A phenylalanine, side by side with a tyrosine on a helix, is the most distinctive residue of this site on a nucleotidyltransferase domain-containing protein from Bdellovibrionales. The site also takes in an aspartate-rich loop and a largely hydrophobic loop leading into a strand.

Target sequence: MGLLRLSKNPVGFDPIVKAKGIVQSIPSKALIRSARIFGSAVSGNMTPDSDLDILLTFDNLNNLELVKNEIFYVIKVDIAIDWIFKIHDDYELNKDIGGVCFEAAHYGKDIL

The starting design is a 78-residue minibinder: SIDRAFDEIAAVFRRYGLREPRRSRLLVFHQQLIRPDGSLDPGVDIEEASRRMTRITRIPVSPEMAEEILAIFRRAAQ

A model of the two together, with the target as the first chain:
């Protein structure tokens, strides 16, 4: 019973709020069709070594590549993030089947 | 592209017989220390880059490995 308290969130910030702020810092954020955070940030199992898991969807490849480049070369973040970029139709096709799209859709939260 | 760079860096780790770093960790290093032109922040020498790569990836990165990784980032920016 008491040992479960040792798994309490040790990171000292709200990962959902942090993720929303990071997404809002993306210059071309208006090109993001949807954004979901998932994984340990949502399940409550984060440690200081945990990444944020963020899935972004886009209407087309051009929008995806522009935002990916801004994430990789323009914004600065102080936390490790596992970014997943999908064309929205691919995400919709897979979100009820399995894999990372399923996890983001069913166990994630909207952060756009 | 940075995705190609991350694949090339993973191959460097494999050649040294090491585990592949998570892409999220390589991205943090890039975001914090690599300028838009692909060069290392001028206040950071190769020994410090090696130490930071080790700390960020949790995998030992020698200065020799760090030089290979930095060369990959420089090429990716061009």

All structures and binding outcomes here are computational estimates, and none has been measured. Each mutant is compared with the parent sequence, meaning the best design so far, which changes only when a mutant improves on it.

## H30M

What happens when H30M puts methionine in the binder's second helix?

Computed binding goes down. H30 hydrogen-bonds to the backbone of target F72 and rests against Y73, whereas the mutant has no reliable modelled pose. Methionine offers neither a ring nor a comparable hydrogen bond, which may explain the loss.

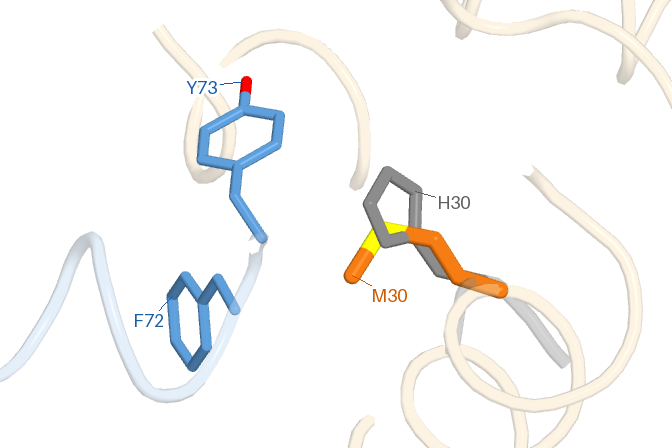
H30M beside target F72 and Y73, with the old side chain gray, the new one orange and target residues blue. The close-ups each come from a single predicted structure, whose polar contacts are dashed; the text counts only contacts that most of the models share.

## I2L/R22K/L27F/H30F

How does the binder fare with I2L/R22K/L27F/H30F?

Predicted affinity is lower. In the parent sequence, I2, L27 and H30 gather around target F72, while R22 binds D49 and D51 in the acidic loop. The mutant cannot be placed with confidence, and no single substitution can be blamed.

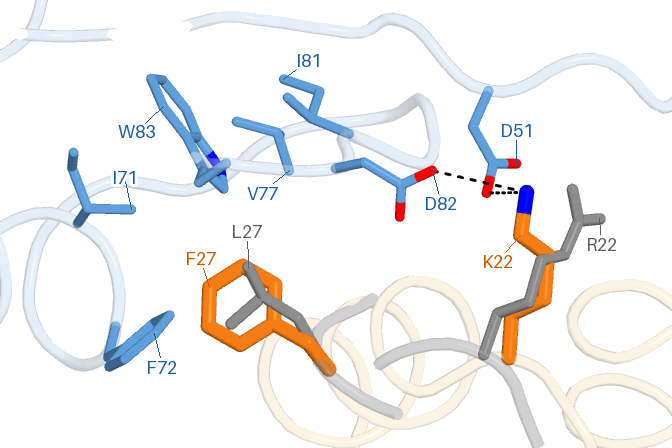
L27F and R22K with target D51, I71, F72, V77 and I81–W83.

## D3R

What does D3R, a charge reversal in the first helix, do?

The predicted effect is negative. D3 forms a salt bridge with target K68. Arginine would set one positive charge against another, a likely reason that no convincing complex emerges.

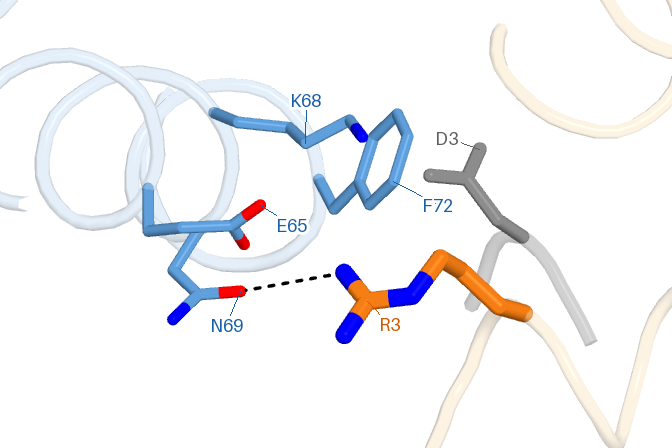
D3R near target E65, K68, N69 and F72.

## S24M

What follows from S24M, early in the second helix?

Computed binding falls. S24 hydrogen-bonds to target D51 and sits against A80 and I81. Methionine removes the hydroxyl and probably crowds this spot, and the mutant's placement is uncertain.

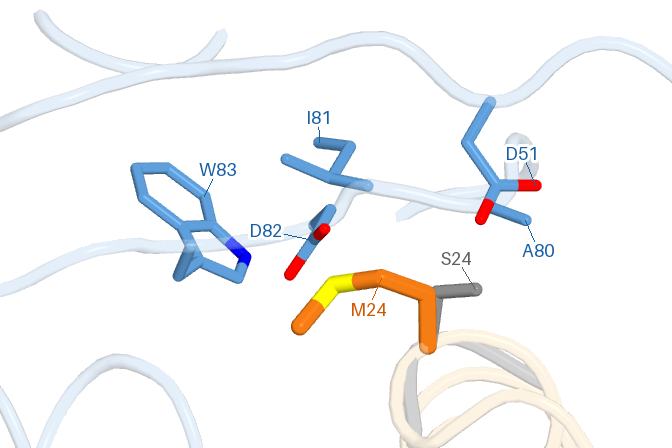
S24M laid onto the earlier design's pose, with target D51 and A80–W83.

## R25F

How does R25F change the prediction?

It lowers predicted affinity. R25 pairs with target D51, hydrogen-bonds to the D49 backbone and lies against A80. Phenylalanine could supply only the nonpolar contact, which may be why no dependable pose is found.

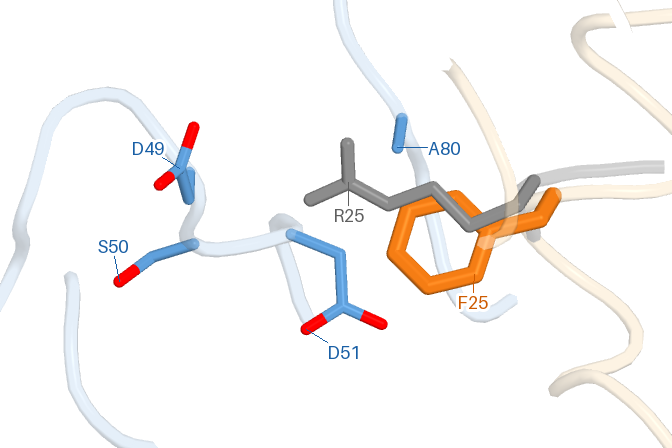
R25F with target D49, S50, D51 and A80.

## I2F

What comes of I2F, at the start of the first helix?

Computed binding is about the same, so the parent sequence stays. F2 touches target F72 and Y73, as I2 does. An aromatic ring appears to fit here without adding anything.

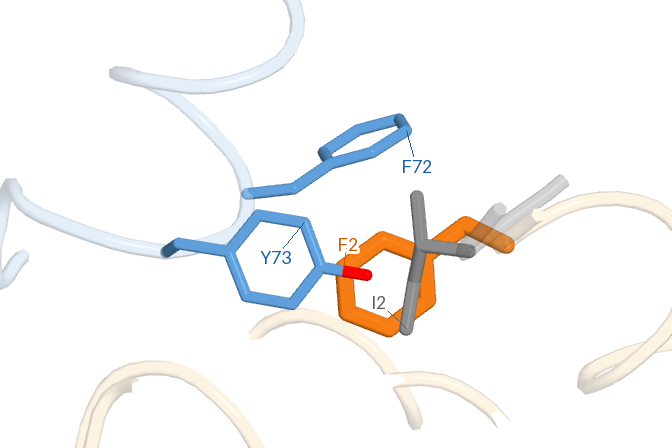
I2F beside target F72 and Y73.

## R22Y

What is the effect of R22Y, in the loop before the second helix?

The predicted effect is negative, and the binding mode becomes unclear. R22 makes a salt bridge with target D51 and a hydrogen bond to the D49 backbone. Tyrosine can donate a hydrogen bond but lacks the charge that seems to suit this loop.

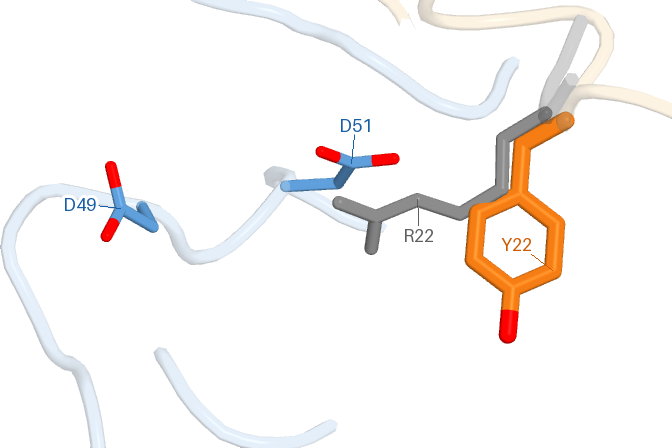
R22Y near target D49 and D51.

## V28S

How does the second helix respond to V28S?

Computed binding drops. V28 rests on target A80, and the serine mutant finds no well-defined position. A small polar side chain probably covers this hydrophobic stretch poorly.

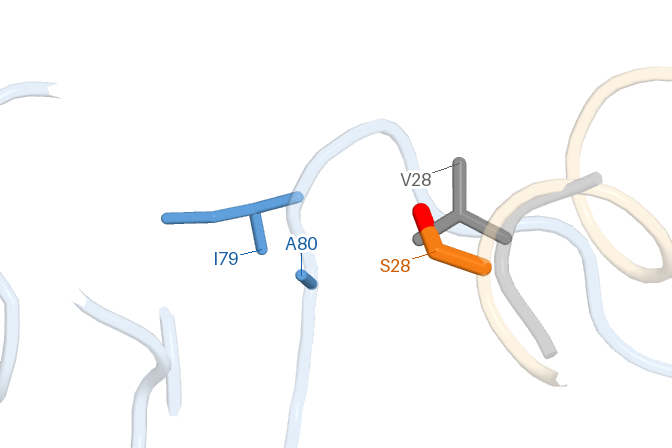
V28S with target I79 and A80.

## I2V

What happens when I2V shortens the side chain?

Predicted affinity is essentially unchanged, and I2 is kept. Valine still reaches target F72 and Y73, suggesting that this position accepts hydrophobic side chains of quite different sizes.

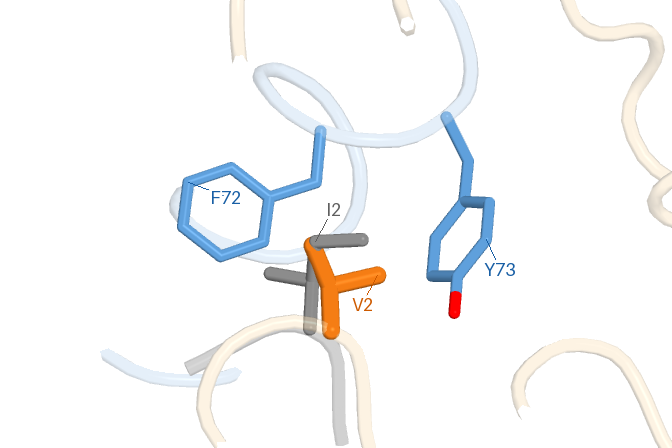
I2V beside target F72 and Y73.

## H30N

How does asparagine compare with histidine in H30N?

Predicted affinity is lower, with no trustworthy pose. Asparagine can donate a hydrogen bond, but it is shorter and has no ring. Taken with H30M, this suggests that histidine fits by both bonding to the target's F72 backbone and leaning on Y73.

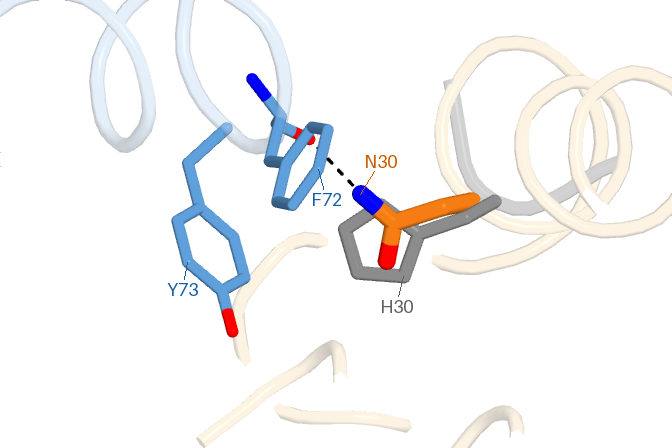
H30N next to target F72 and Y73.

## R25M

What does R25M do to the design?

Computed binding goes down, and the complex is poorly defined. Methionine resembles the arginine stalk that touches target A80, but cannot replace its polar bonds to D49 and D51. As with R25F, the missing charged tip is the likely cause.

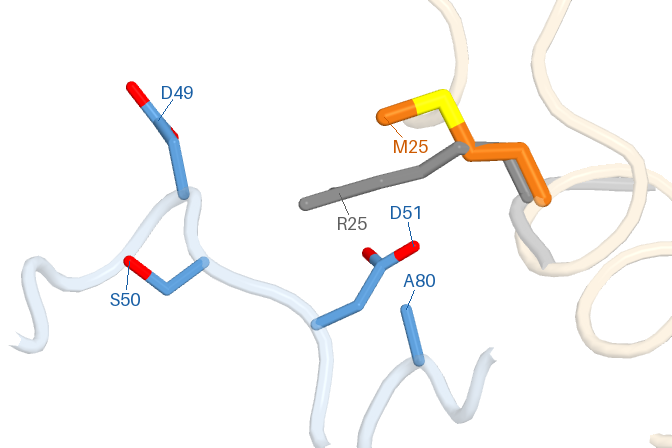
R25M with target D49, S50, D51 and A80.

## L27Y

What results from L27Y, midway along the second helix?

The predicted effect is negative. L27 nestles against target F72, while the mutant has no convincing fit. The larger, rigid ring may lack room, as may the phenylalanine tried earlier in combination.

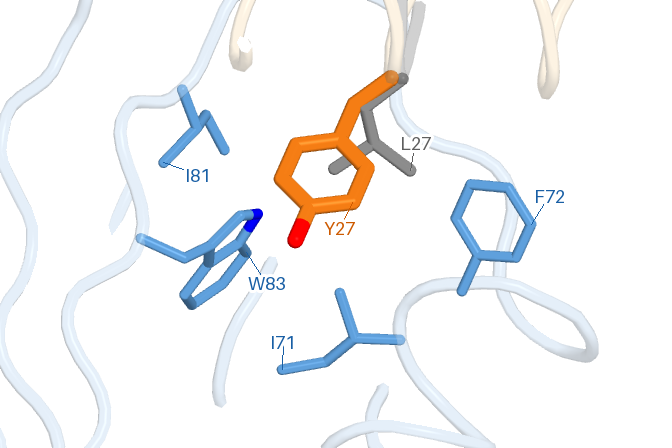
L27Y among target I71, F72, I81 and W83.

## I2E/R22M/Q31N/R58Q

Where does I2E/R22M/Q31N/R58Q leave the binder?

Its predicted affinity is lower, and its pose is unresolved. The substitutions remove the salt bridges from R22 to target D51 and from R58 to D49, and put a charge beside F72 and Y73. They also shorten Q31, which hydrogen-bonds to the target's I71 backbone. Any of these could contribute.

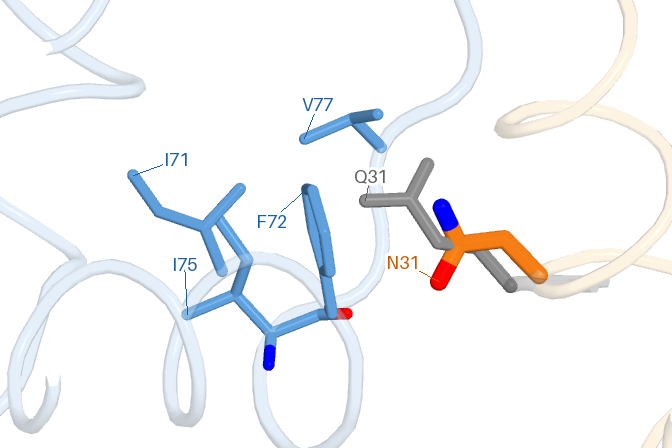
Q31N laid onto the earlier design's pose, with target I71, F72, I75 and V77.

## I2M

How does methionine fare in I2M?

Computed binding goes up, and I2M joins the parent sequence. M2 meets target F72 and Y73, just as isoleucine, phenylalanine and valine do, so the contacts alone do not explain the gain. A flexible, unbranched chain may settle more closely against the rings.

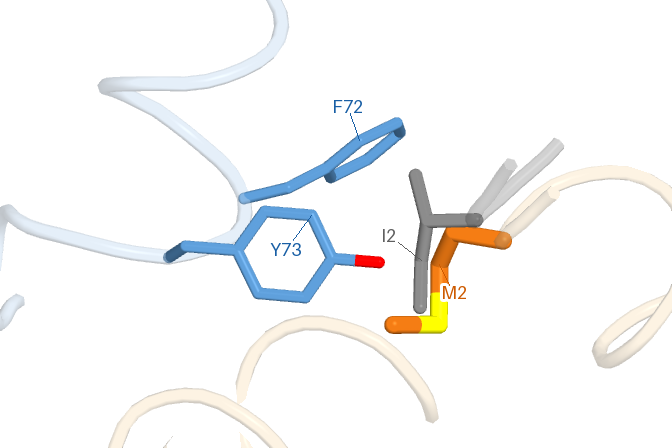
I2M beside target F72 and Y73.

## D3E/V28T/Q31N/Q32M

What is the combined effect of D3E/V28T/Q31N/Q32M?

Predicted affinity is much lower, with no credible pose. In the parent sequence, D3 pairs with target K68, V28 touches A80, and Q31 and Q32 hydrogen-bond to the backbone at I71 and V77 respectively. Changes in reach or polarity could upset any of these, and their effects cannot be separated.

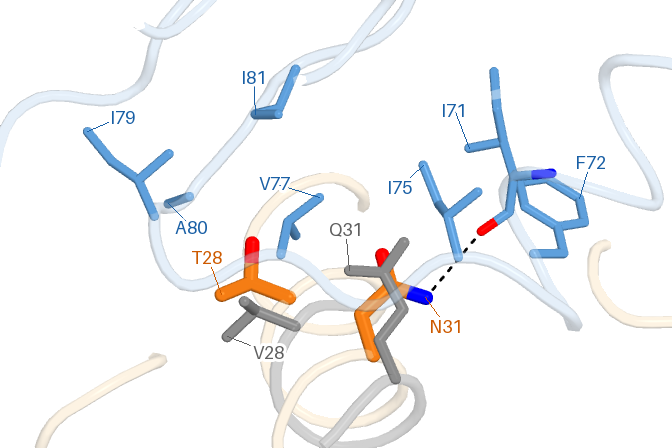
Q31N and V28T with target I71, F72, I75, V77 and I79–I81.

## F6M/L26I/V28L/Q31K

What does F6M/L26I/V28L/Q31K bring?

The predicted effect is positive, and all four substitutions enter the parent sequence. M6 reaches target F72, whereas F6 has no lasting target contact. L28 spreads across V77, D78, I79 and A80, where valine meets only A80.

K31 keeps glutamine's hydrogen bonds to I71 and K76, adds others to the F72 and I75 backbone, and touches F72 and V77. Position 26 makes no consistent target contact before or after. Broader hydrophobic coverage is a plausible explanation, but the credit belongs to the set.

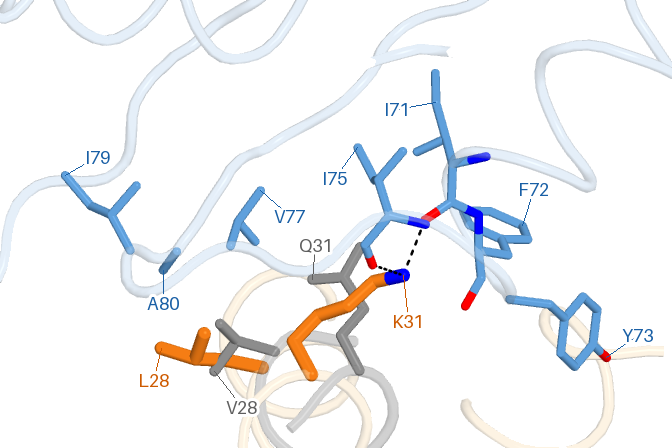
Q31K and V28L with target I71–Y73, I75, V77, I79 and A80.

## R25Y/K31R/P36K/R58F

How does the prediction respond to R25Y/K31R/P36K/R58F?

Computed binding falls sharply, and the mutant cannot be positioned reliably. R25 and R58 give up the charges that pair with target D51 and D49. K31 becomes bulkier beside the target backbone, and loop residue P36, which touches V74, becomes charged. The loss of R25 fits earlier results, though its share is unknown.

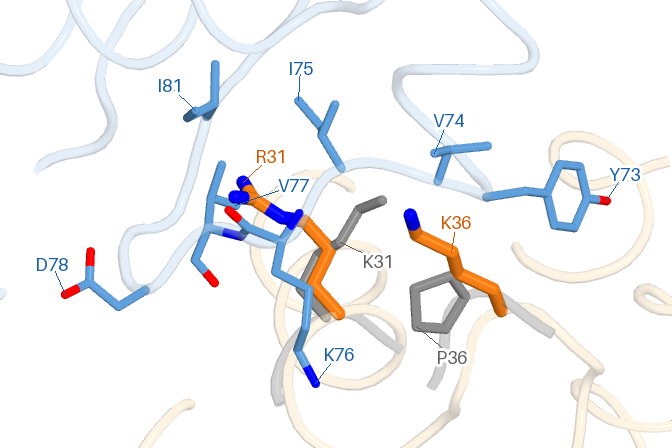
K31R and P36K laid onto the earlier design's pose, with target Y73–D78 and I81.

## S24L/L27M/I34L/R58Y

What comes of S24L/L27M/I34L/R58Y?

The predicted effect is strongly negative, and no clear binding mode remains. The mutant loses the S24 hydroxyl that bonds to target D51 and the R58 charge that pairs with D49. It also reshapes L27, against F72, and I34, which only grazes K76. Weaker ties to the acidic loop may be responsible, but no substitution is isolated.

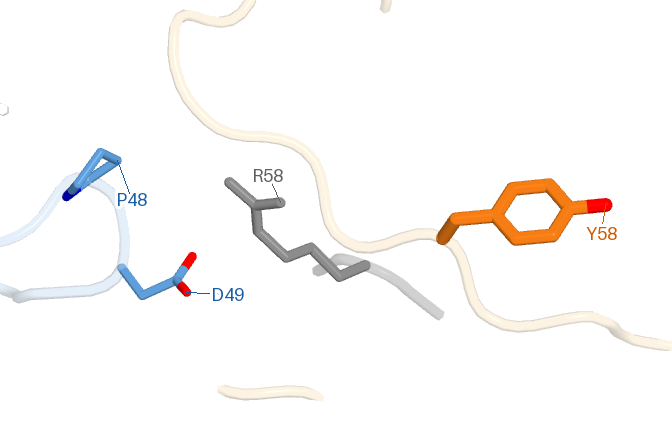
R58Y laid onto the earlier design's pose, with target P48 and D49.

## K31Q

What happens when K31Q restores the original glutamine?

Predicted affinity is higher, and the substitution is kept. Q31 hydrogen-bonds to the target's I71 backbone and touches V77, without lysine's bonds to F72, I75 and K76. The contacts do not explain the improvement, although a neutral amide may be easier to bury than a charge. The earlier gain therefore probably comes from somewhere within F6M/L26I/V28L.

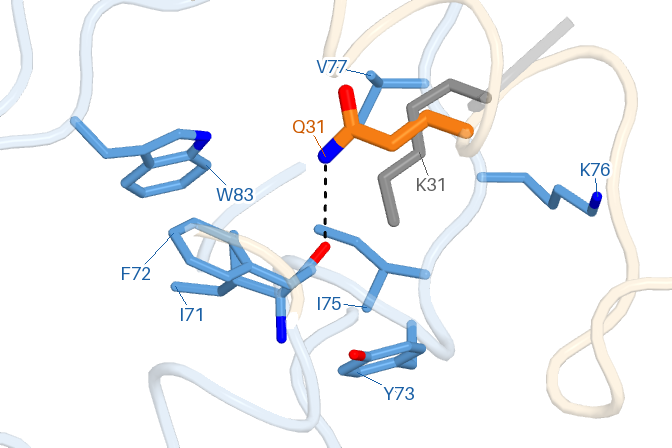
K31Q with target I71–Y73, I75–V77 and W83.

## What the target wants

The best design overall carries I2M/F6M/L26I/V28L, has a confidently modelled interface and is predicted to bind far better than the start: SMDRAMDEIAAVFRRYGLREPRRSRILLFHQQLIRPDGSLDPGVDIEEASRRMTRITRIPVSPEMAEEILAIFRRAAQ

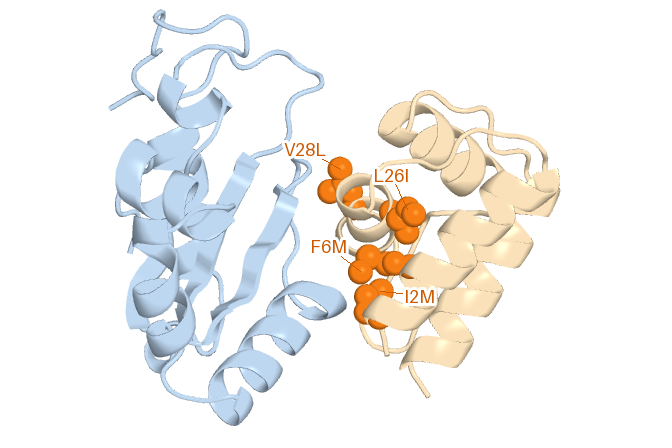
The whole final complex, with the target pale blue, the binder pale orange and side chains that differ from the start as orange spheres.

Around target F72 and Y73, the predictions favor methionine at binder position 2, leucine at 27 and histidine at 30. M6 adds to this cluster, though it is not tested alone. Along the target's V77–A80 stretch, they favor a hydrophobic residue at position 28, with leucine covering more than valine. Glutamine is preferred to lysine at 31, where it bonds to the I71 backbone.

At the acidic loop, the predictions favor arginines at 22 and 25 and a small serine at 24, all engaging target D51. R58 pairs with D49, but is changed only in combinations. Elsewhere, binder D3 complements target K68, and in the final model binder I34 and D41 hold K76 through a backbone hydrogen bond and a salt bridge.

The predictions argue against uncharged replacements for the arginines facing the acidic loop, a positive charge at 3, bulk at 24, an aromatic ring at 27, a small polar residue at 28, and methionine or asparagine at 30.